Engineer: What surface does this antibody Fv cover on its target, the bacterial transcription negative regulator ChrR?

Analyst: A patch of strands and loops, with the light chain over an acidic stretch and the heavy chain over turns containing proline and glycine. The structures and every effect on binding come from computation, not experiment.

Engineer: The target sequence is MKNRASHLSLTPDAIADIPESEWQDFRPGVSLYPLHGEPPGRQSSALLRYQPGASVPGHTHLGVEHIFVIQGSQEDENGYYPTGTLLISPIGSSHHVTSVEGCIVLAVWSDGIQVE

The starting binder is VH: DVQLQESGPSLVKPSQTLSLTCSVTGDSVSRGAWSWIRKFPGNRLEYMGFVDYKDQTIYNPSLKSRISITRDTSKNQYYLDLNSVTTEDTATYYCANNALLYWGQGTLVTVSA VL: DIVLTQSPATLSVTPGNSVSLSCRASQSIRKVLHWYQQKSHESPRLLIKYANRLLSGIPSRFSGSGSGTDFTLSINSVETEDFGMYFCQQDLTDNKTFGGGTKLEIK

The two are predicted to dock like this:
Amino acid sequence: MKNRASHLSLTPDAIADIPESEWQDFRPGVSLYPLHGEPPGRQSSALLRYQPGASVPGHTHLGVEHIFVIQGSQEDENGYYPTGTLLISPIGSSHHVTSVEGCIVLAVWSDGIQVE
Amino acid sequence: DVQLQESGPSLVKPSQTLSLTCSVTGDSVSRGAWSWIRKFPGNRLEYMGFVDYKDQTIYNPSLKSRISITRDTSKNQYYLDLNSVTTEDTATYYCANNALLYWGQGTLVTVSA
Amino acid sequence: DIVLTQSPATLSVTPGNSVSLSCRASQSIRKVLHWYQQKSHESPRLLIKYANRLLSGIPSRFSGSGSGTDFTLSINSVETEDFGMYFCQQDLTDNKTFGGGTKLEIK
Repeated sequence: MKNRASHLSLTPDAIADIPESEWQDFRPGVSLYPLHGEPPGRQSSALLRYQPGASVPGHTHLGVEHIFVIQGSQEDENGYYPTGTLLISPIGSSHHVTSVEGCIVLAVWSDGIQVE
Repeated sequence: DVQLQESGPSLVKPSQTLSLTCSVTGDSVSRGAWSWIRKFPGNRLEYMGFVDYKDQTIYNPSLKSRISITRDTSKNQYYLDLNSVTTEDTATYYCANNALLYWGQGTLVTVSA
Repeated sequence: DIVLTQSPATLSVTPGNSVSLSCRASQSIRKVLHWYQQKSHESPRLLIKYANRLLSGIPSRFSGSGSGTDFTLSINSVETEDFGMYFCQQDLTDNKTFGGGTKLEIK
């Protein structure tokens, strides 16, 4: 999936087969697998993988963020998001995110985020 | 059920290294992240840091020159080493998972000449 | 560092009465504030996440409120099992910090 020259498919088997070496460090306890652009920047997307108990510190969305929970669950100040949830965060919103059981999510950013 | 238990010396002399072990059952230190917290006399809690499944660490800035948190996946244990201790390091030390949901029972370590 | 100041330091209450414990942050942490209970000879127990989200298995007499810098833990009709220490903890930044605690004494 590092080579994005044509259509990409993201099946459960493809995710399970991503080599550990291809997961980039995003934050301690959170790994990033880039899908498009330069995530978490403008017009980008990635998988984010949270280890059990991992969190992302408070951050502000510089544009719309879409989060789709592929596996596990995550939560923030506004609620709890099990597998299959699509969370859409508007421009200027802020949150802190944690995943008690761990999760894998699709993240799509229009303009990225700013850590607080 | 996840259980954590601290072990190690109850008395350490100033300038020595304080070394503690956390034994984990019901989960694996090969996944997730694993924390140390201490409680001083007078009930002040201090988050010390964690080690994750890739051996990445975050340490409390006040400790960063003296602290090391490591793990041994074959024994399902992780460790705290705190160098150059003083009497101000006397505290009850807890291990906990990164979400701070599962805590050990705590072990009192006294630093005294 | 984000400093959390808890008050009062000690709160004495007769079982059956209600209490409120205060936690004040040195800067806005929005709602990223968690509450713990620690009874004598026990480890800390997480009660509330994100200011007001009660964990499963915690009695409904516990509740939390607040946002920004001022937070409150409320216990409606205190029971004898509730005495002990209560700590707030901010989780907004990687350098997690705790408040100094409030000791809840029964009687």

Numbering runs sequentially along each chain. Is binding predicted to improve with light-chain K31F?

Analyst: No, it is predicted to weaken. Lys31 in CDR-L1 rests against target Glu77, and so does phenylalanine. The ring keeps the contact but gives up a positive charge, which probably suits this acidic neighbor.

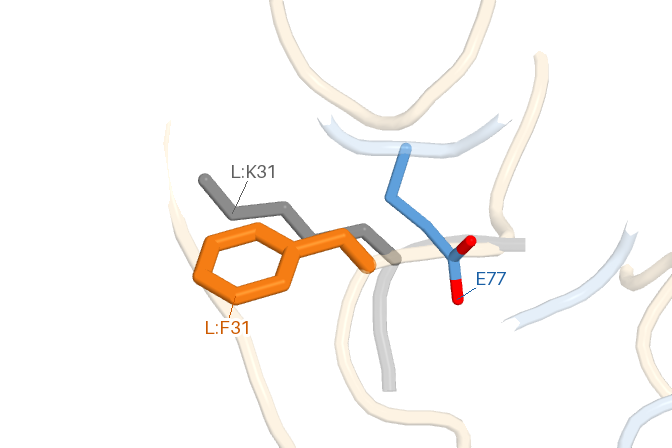
Light-chain K31F beside target Glu77, with the old side chain gray, the new one orange and target residues blue. These views use one predicted model apiece and draw its polar contacts as dashes; only those that persist from model to model count as bonds in the text.

Engineer: Tell me whether light-chain Y50F leaves predicted binding better or worse than the parent sequence.

Analyst: Far worse. Tyr50 in CDR-L2 lies against target Glu75, Asp76, Glu77, His96 and Thr98, and hydrogen-bonds to the backbone and side chain of His96. The mutant cannot be placed reliably. Phenylalanine lacks only the hydroxyl, so those bonds appear to be an anchor.

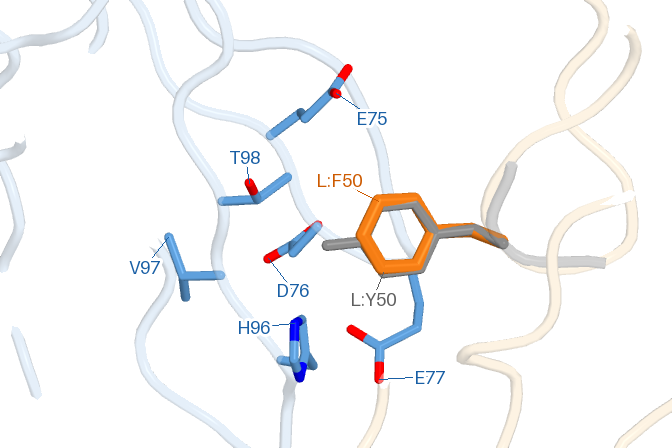
Light-chain Y50F with target Glu75 to Glu77 and His96 to Thr98.

Engineer: Claim: the heavy-chain G32H mutant is a better predicted binder than the parent sequence. Agree or disagree?

Analyst: Disagree; it is predicted to bind far worse. Gly32 in CDR-H1 hydrogen-bonds through its backbone to target Gln51. With histidine, no dependable binding arrangement emerges. The loop may need glycine's small size or backbone freedom.

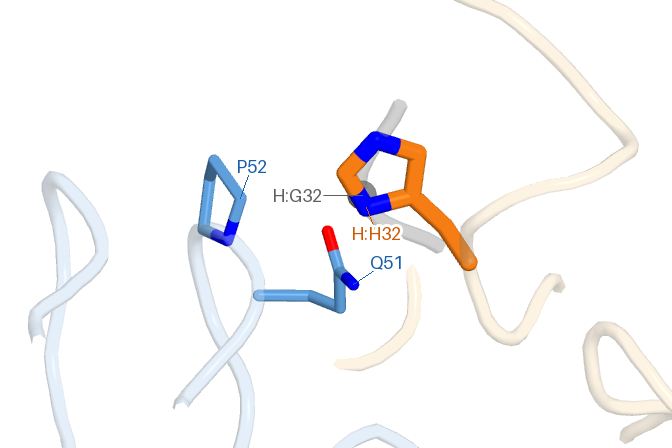
Heavy-chain G32H near target Gln51 and Pro52.

Engineer: Does the binder bind better with heavy-chain F50Y?

Analyst: No, the prediction is far worse. Phe50 in CDR-H2 sits against target Pro28, a typical ring-on-proline contact, and the tyrosine mutant's position on the target is uncertain. The added hydroxyl may lack room or a polar partner.

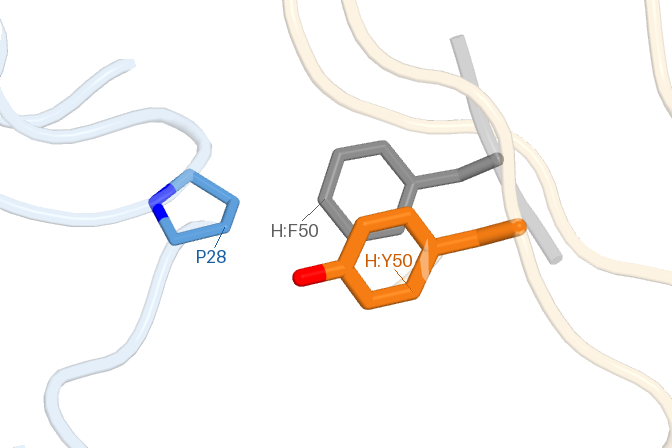
Heavy-chain F50Y beside target Pro28.

Engineer: Better or worse with heavy-chain N98I/light-chain Y50K?

Analyst: Far worse, as modelled. Asn98 in CDR-H3 touches target Gly53 and hydrogen-bonds to its backbone, which an isoleucine side chain cannot do. Lysine matches the nearby acids in charge but removes Tyr50's ring and hydroxyl. The pair yields no trustworthy complex, and the edits' effects cannot be separated.

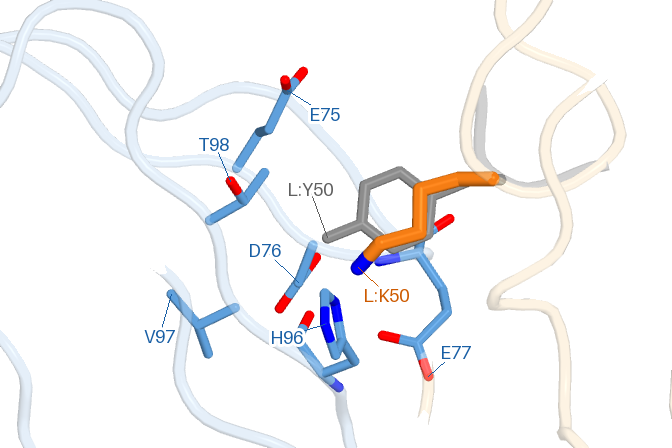
Light-chain Y50K, laid onto the earlier design's pose, with target Glu75 to Glu77 and His96 to Thr98.

Engineer: Claim: light-chain T93H improves on the parent sequence. Agree or disagree?

Analyst: Agree, it is predicted to bind better. Thr93 in CDR-L3 has no consistent target contact, whereas histidine reaches target Glu116, plausibly a good partner for its polar ring. Light-chain Tyr50 also trades packing for a hydrogen bond at target Thr98, and light-chain Asp91 stops packing against target His96. T93H joins the parent sequence.

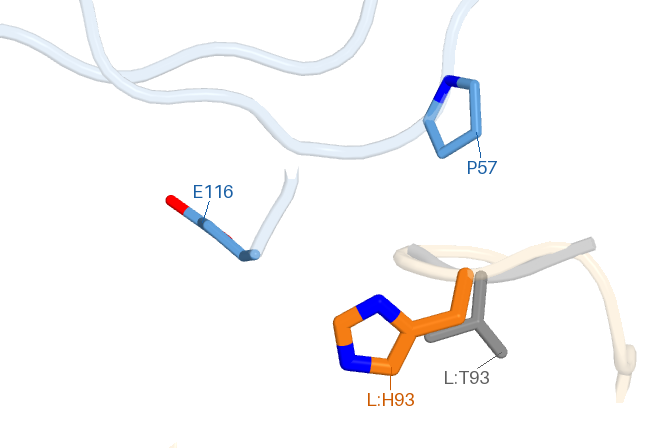
Light-chain T93H near target Pro57 and Glu116.

Engineer: Does heavy-chain G32N strengthen binding?

Analyst: No, computed binding is worse. Asparagine keeps the backbone bond to target Gln51 and adds contact with Pro52, so the contacts don't explain the loss. Taken with the histidine result, it suggests that this loop prefers glycine.

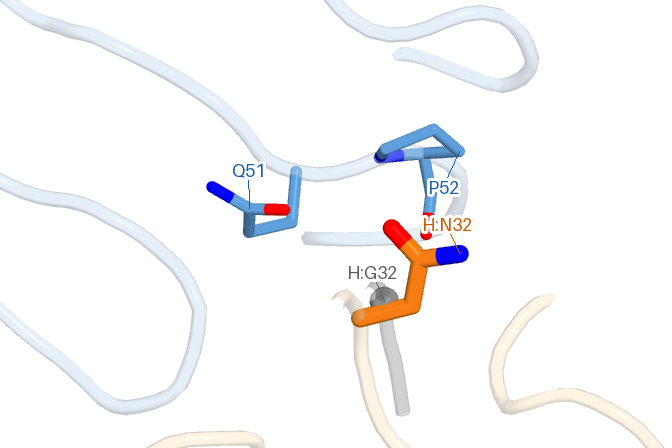
Heavy-chain G32N near target Gln51 and Pro52.

Engineer: Tell me whether heavy-chain Y53G leaves binding better or worse.

Analyst: Far better, by prediction. Tyr53 in CDR-H2 hydrogen-bonds to target Ser31 and leans on Gln51; glycine instead bonds to Gln51 through its backbone. Heavy-chain Asp52 gains a bond to target Gln51 and contact with Gly29, and heavy-chain Ala33 gains a backbone bond to target Pro52, though Asn98 loses its packing against target Gly53. Removing the ring seems to let the loops settle closer. Y53G carries forward.

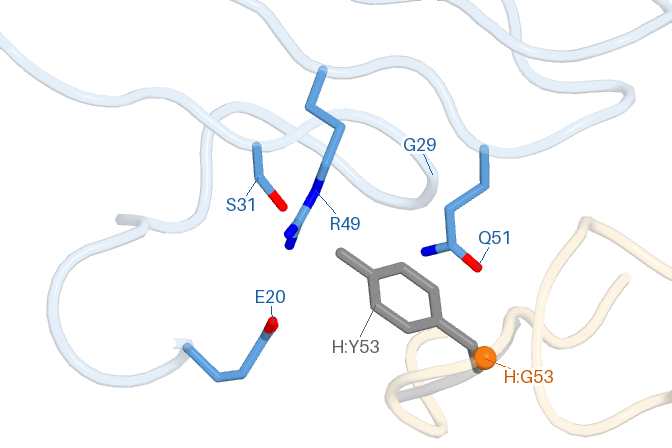
Heavy-chain Y53G with target Gly29, Ser31, Arg49 and Gln51.

Engineer: Claim: heavy-chain A33L/A99V outdoes the parent sequence. Agree or disagree?

Analyst: Agree, modelled binding is better. In CDR-H1, Leu33 keeps alanine's backbone bond to target Pro52 and adds packing against Gln51, Gly53 and Ala54. In CDR-H3, Val99 keeps alanine's contact with target Val100 and also reaches Gly53. Larger nonpolar side chains probably fill space over this turn, though neither edit can be credited alone. Both are kept.

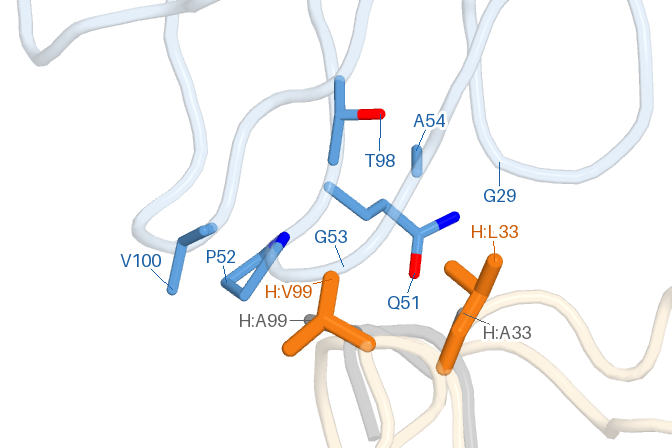
Heavy-chain A33L/A99V with target Gln51 to Ala54 and Val100.

Engineer: Does the binder do better with heavy-chain N98R?

Analyst: No, predicted binding is about the same. Arginine preserves the bond to the backbone of target Gly53 and adds one to Ser55. Losses may offset that: heavy-chain Leu33 leaves target Gly53, heavy-chain Gln56 loses its bond to target Asp25, and light-chain Val32 leaves target Glu77. Asn98 stays.

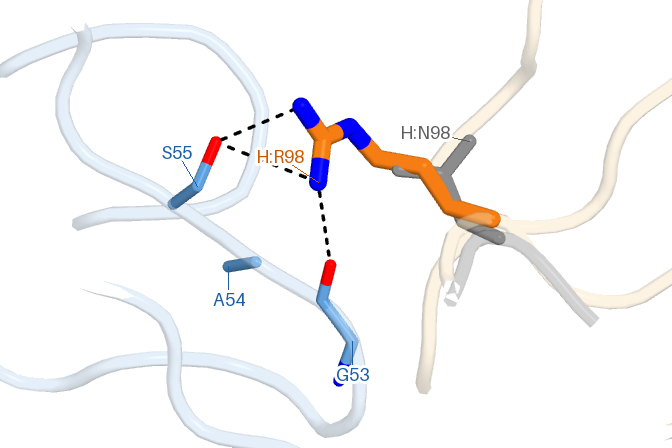
Heavy-chain N98R beside target Gly53, Ala54 and Ser55.

Engineer: Better or worse with heavy-chain F50M?

Analyst: Neither; computed binding looks about equal. Methionine only grazes target Pro28, and heavy-chain Gln56 loses its bond to target Asp25. Close ring packing thus seems dispensable, and a flexible nonpolar chain is tolerated where tyrosine is not. Phe50 stays.

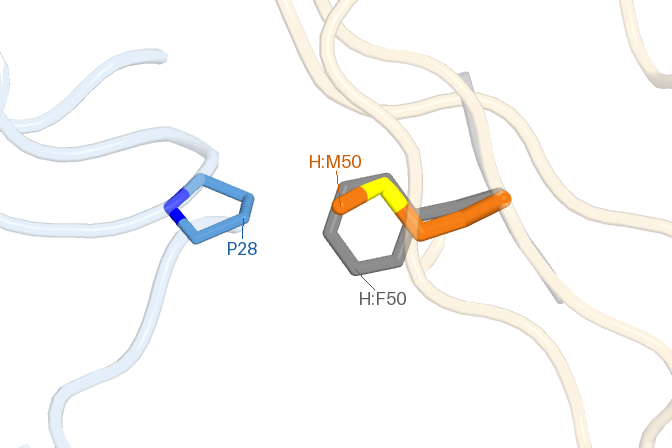
Heavy-chain F50M beside target Pro28.

Engineer: Claim: the light-chain Y50R/L92Y mutant is the better binder. Agree or disagree?

Analyst: Disagree; it is expected to bind far worse. Arg50 keeps hydrogen bonds to target His96 and Thr98 and forms salt bridges with Glu75 and Glu77. Tyr92 in CDR-L3 keeps leucine's backbone bond to target Gly58, adds packing there and at His96, and bonds to Glu116.

However, light-chain Arg30 loses its bridge to target Glu77 while gaining a bond to Ser94, and the heavy chain loses its Leu33 contact with target Gly53 and its Gln56 bond to target Asp25. The new contacts may displace better ones, but neither edit is isolated.

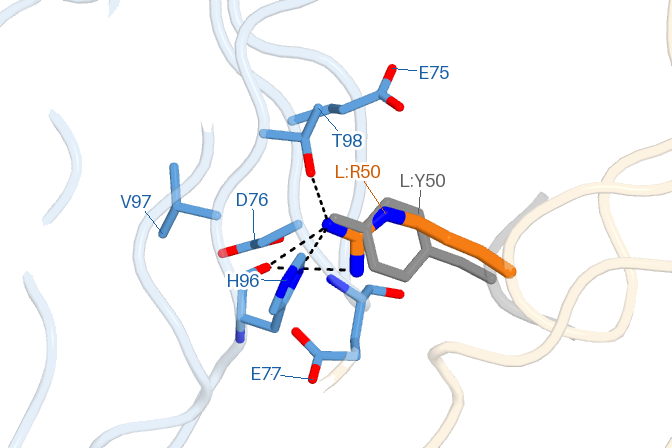
Light-chain Y50R with target Glu75 to Glu77 and His96 to Thr98.

Engineer: Is binding better with light-chain R30Y?

Analyst: No, it is predicted to be far worse. Arg30 in CDR-L1 forms salt bridges with target Glu77 and Glu116 and rests on Ser94. Tyrosine offers only a hydrogen bond to Glu116, and light-chain His93 loses contact with that residue. A long, positive side chain seems needed to span these acids.

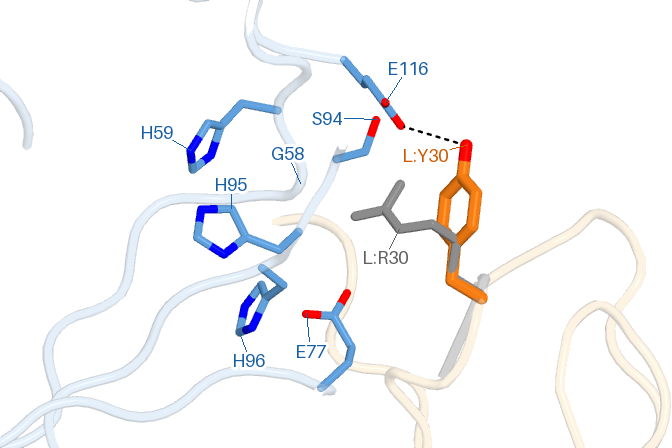
Light-chain R30Y with target Glu77, Ser94 and Glu116.

Engineer: Tell me whether light-chain Y50D leaves binding better or worse.

Analyst: Far worse in the prediction, with no reliable placement on the target. Aspartate is probably too short to reproduce tyrosine's bonds to target His96 and Thr98, and it brings negative charge toward Glu75, Asp76 and Glu77.

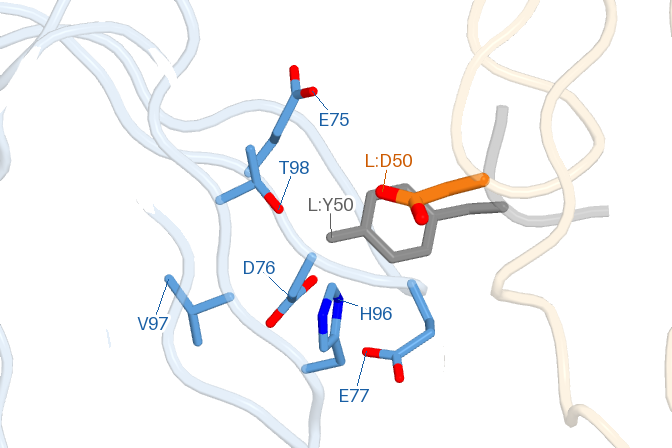
Light-chain Y50D with target Glu75 to Glu77 and His96 to Thr98.

Engineer: Claim: heavy-chain N98D binds better than the parent sequence. Agree or disagree?

Analyst: Disagree; modelled binding is worse. Aspartate loses the hydrogen bond to target Gly53 and hardly meets it, while heavy-chain Leu33 loses contact with target Gln51. Asparagine and arginine can both donate a hydrogen bond and aspartate cannot, which suggests that the partner is a backbone carbonyl.

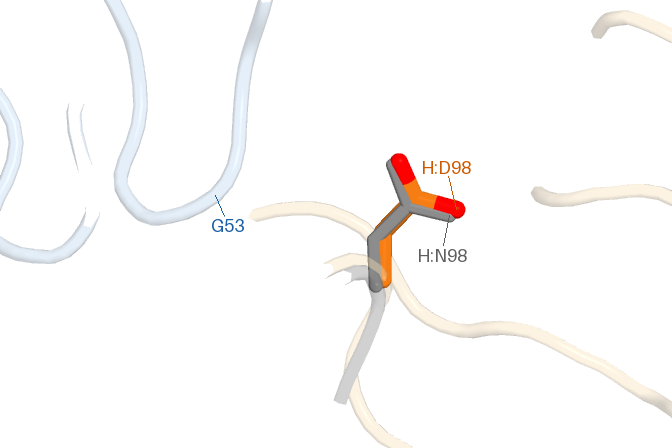
Heavy-chain N98D beside target Gly53.

Engineer: Which design is best overall?

Analyst: The one with light-chain T93H and heavy-chain A33L/Y53G/A99V. It is predicted to bind far better than the start, with a confidently modelled interface.

Its sequence is VH: DVQLQESGPSLVKPSQTLSLTCSVTGDSVSRGLWSWIRKFPGNRLEYMGFVDGKDQTIYNPSLKSRISITRDTSKNQYYLDLNSVTTEDTATYYCANNVLLYWGQGTLVTVSA VL: DIVLTQSPATLSVTPGNSVSLSCRASQSIRKVLHWYQQKSHESPRLLIKYANRLLSGIPSRFSGSGSGTDFTLSINSVETEDFGMYFCQQDLHDNKTFGGGTKLEIK

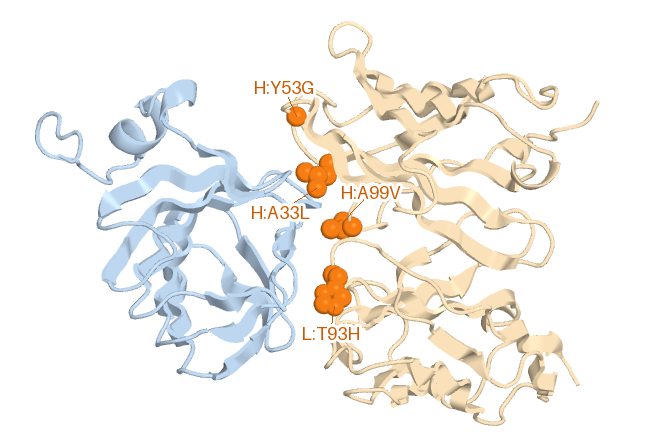
The final complex, with the target pale blue, the binder pale orange and side chains that differ from the start as orange spheres.

Engineer: What does this target want from a binder?

Analyst: On the light chain, the predictions favor Tyr50, with its hydroxyl, between the target's acidic stretch and His96. They favor positive side chains at 30 and 31 beside target Glu77, and histidine at 93 against target Glu116. Light-chain Lys49 and Arg53 also bridge to target Glu75, though neither is varied.

On the heavy chain, they favor glycine at 32 and 53, with backbone bonds to target Gln51, and leucine at 33 paired with valine at 99 over the adjoining turn. Position 98 suits a hydrogen-bond donor toward target Gly53, and position 50 a nonpolar side chain near target Pro28.

They argue against replacing light-chain Tyr50, swapping the positive residues for aromatic rings, enlarging either glycine, or placing tyrosine at heavy-chain 50 or aspartate at heavy-chain 98. Extra contacts alone do not ensure better predicted binding.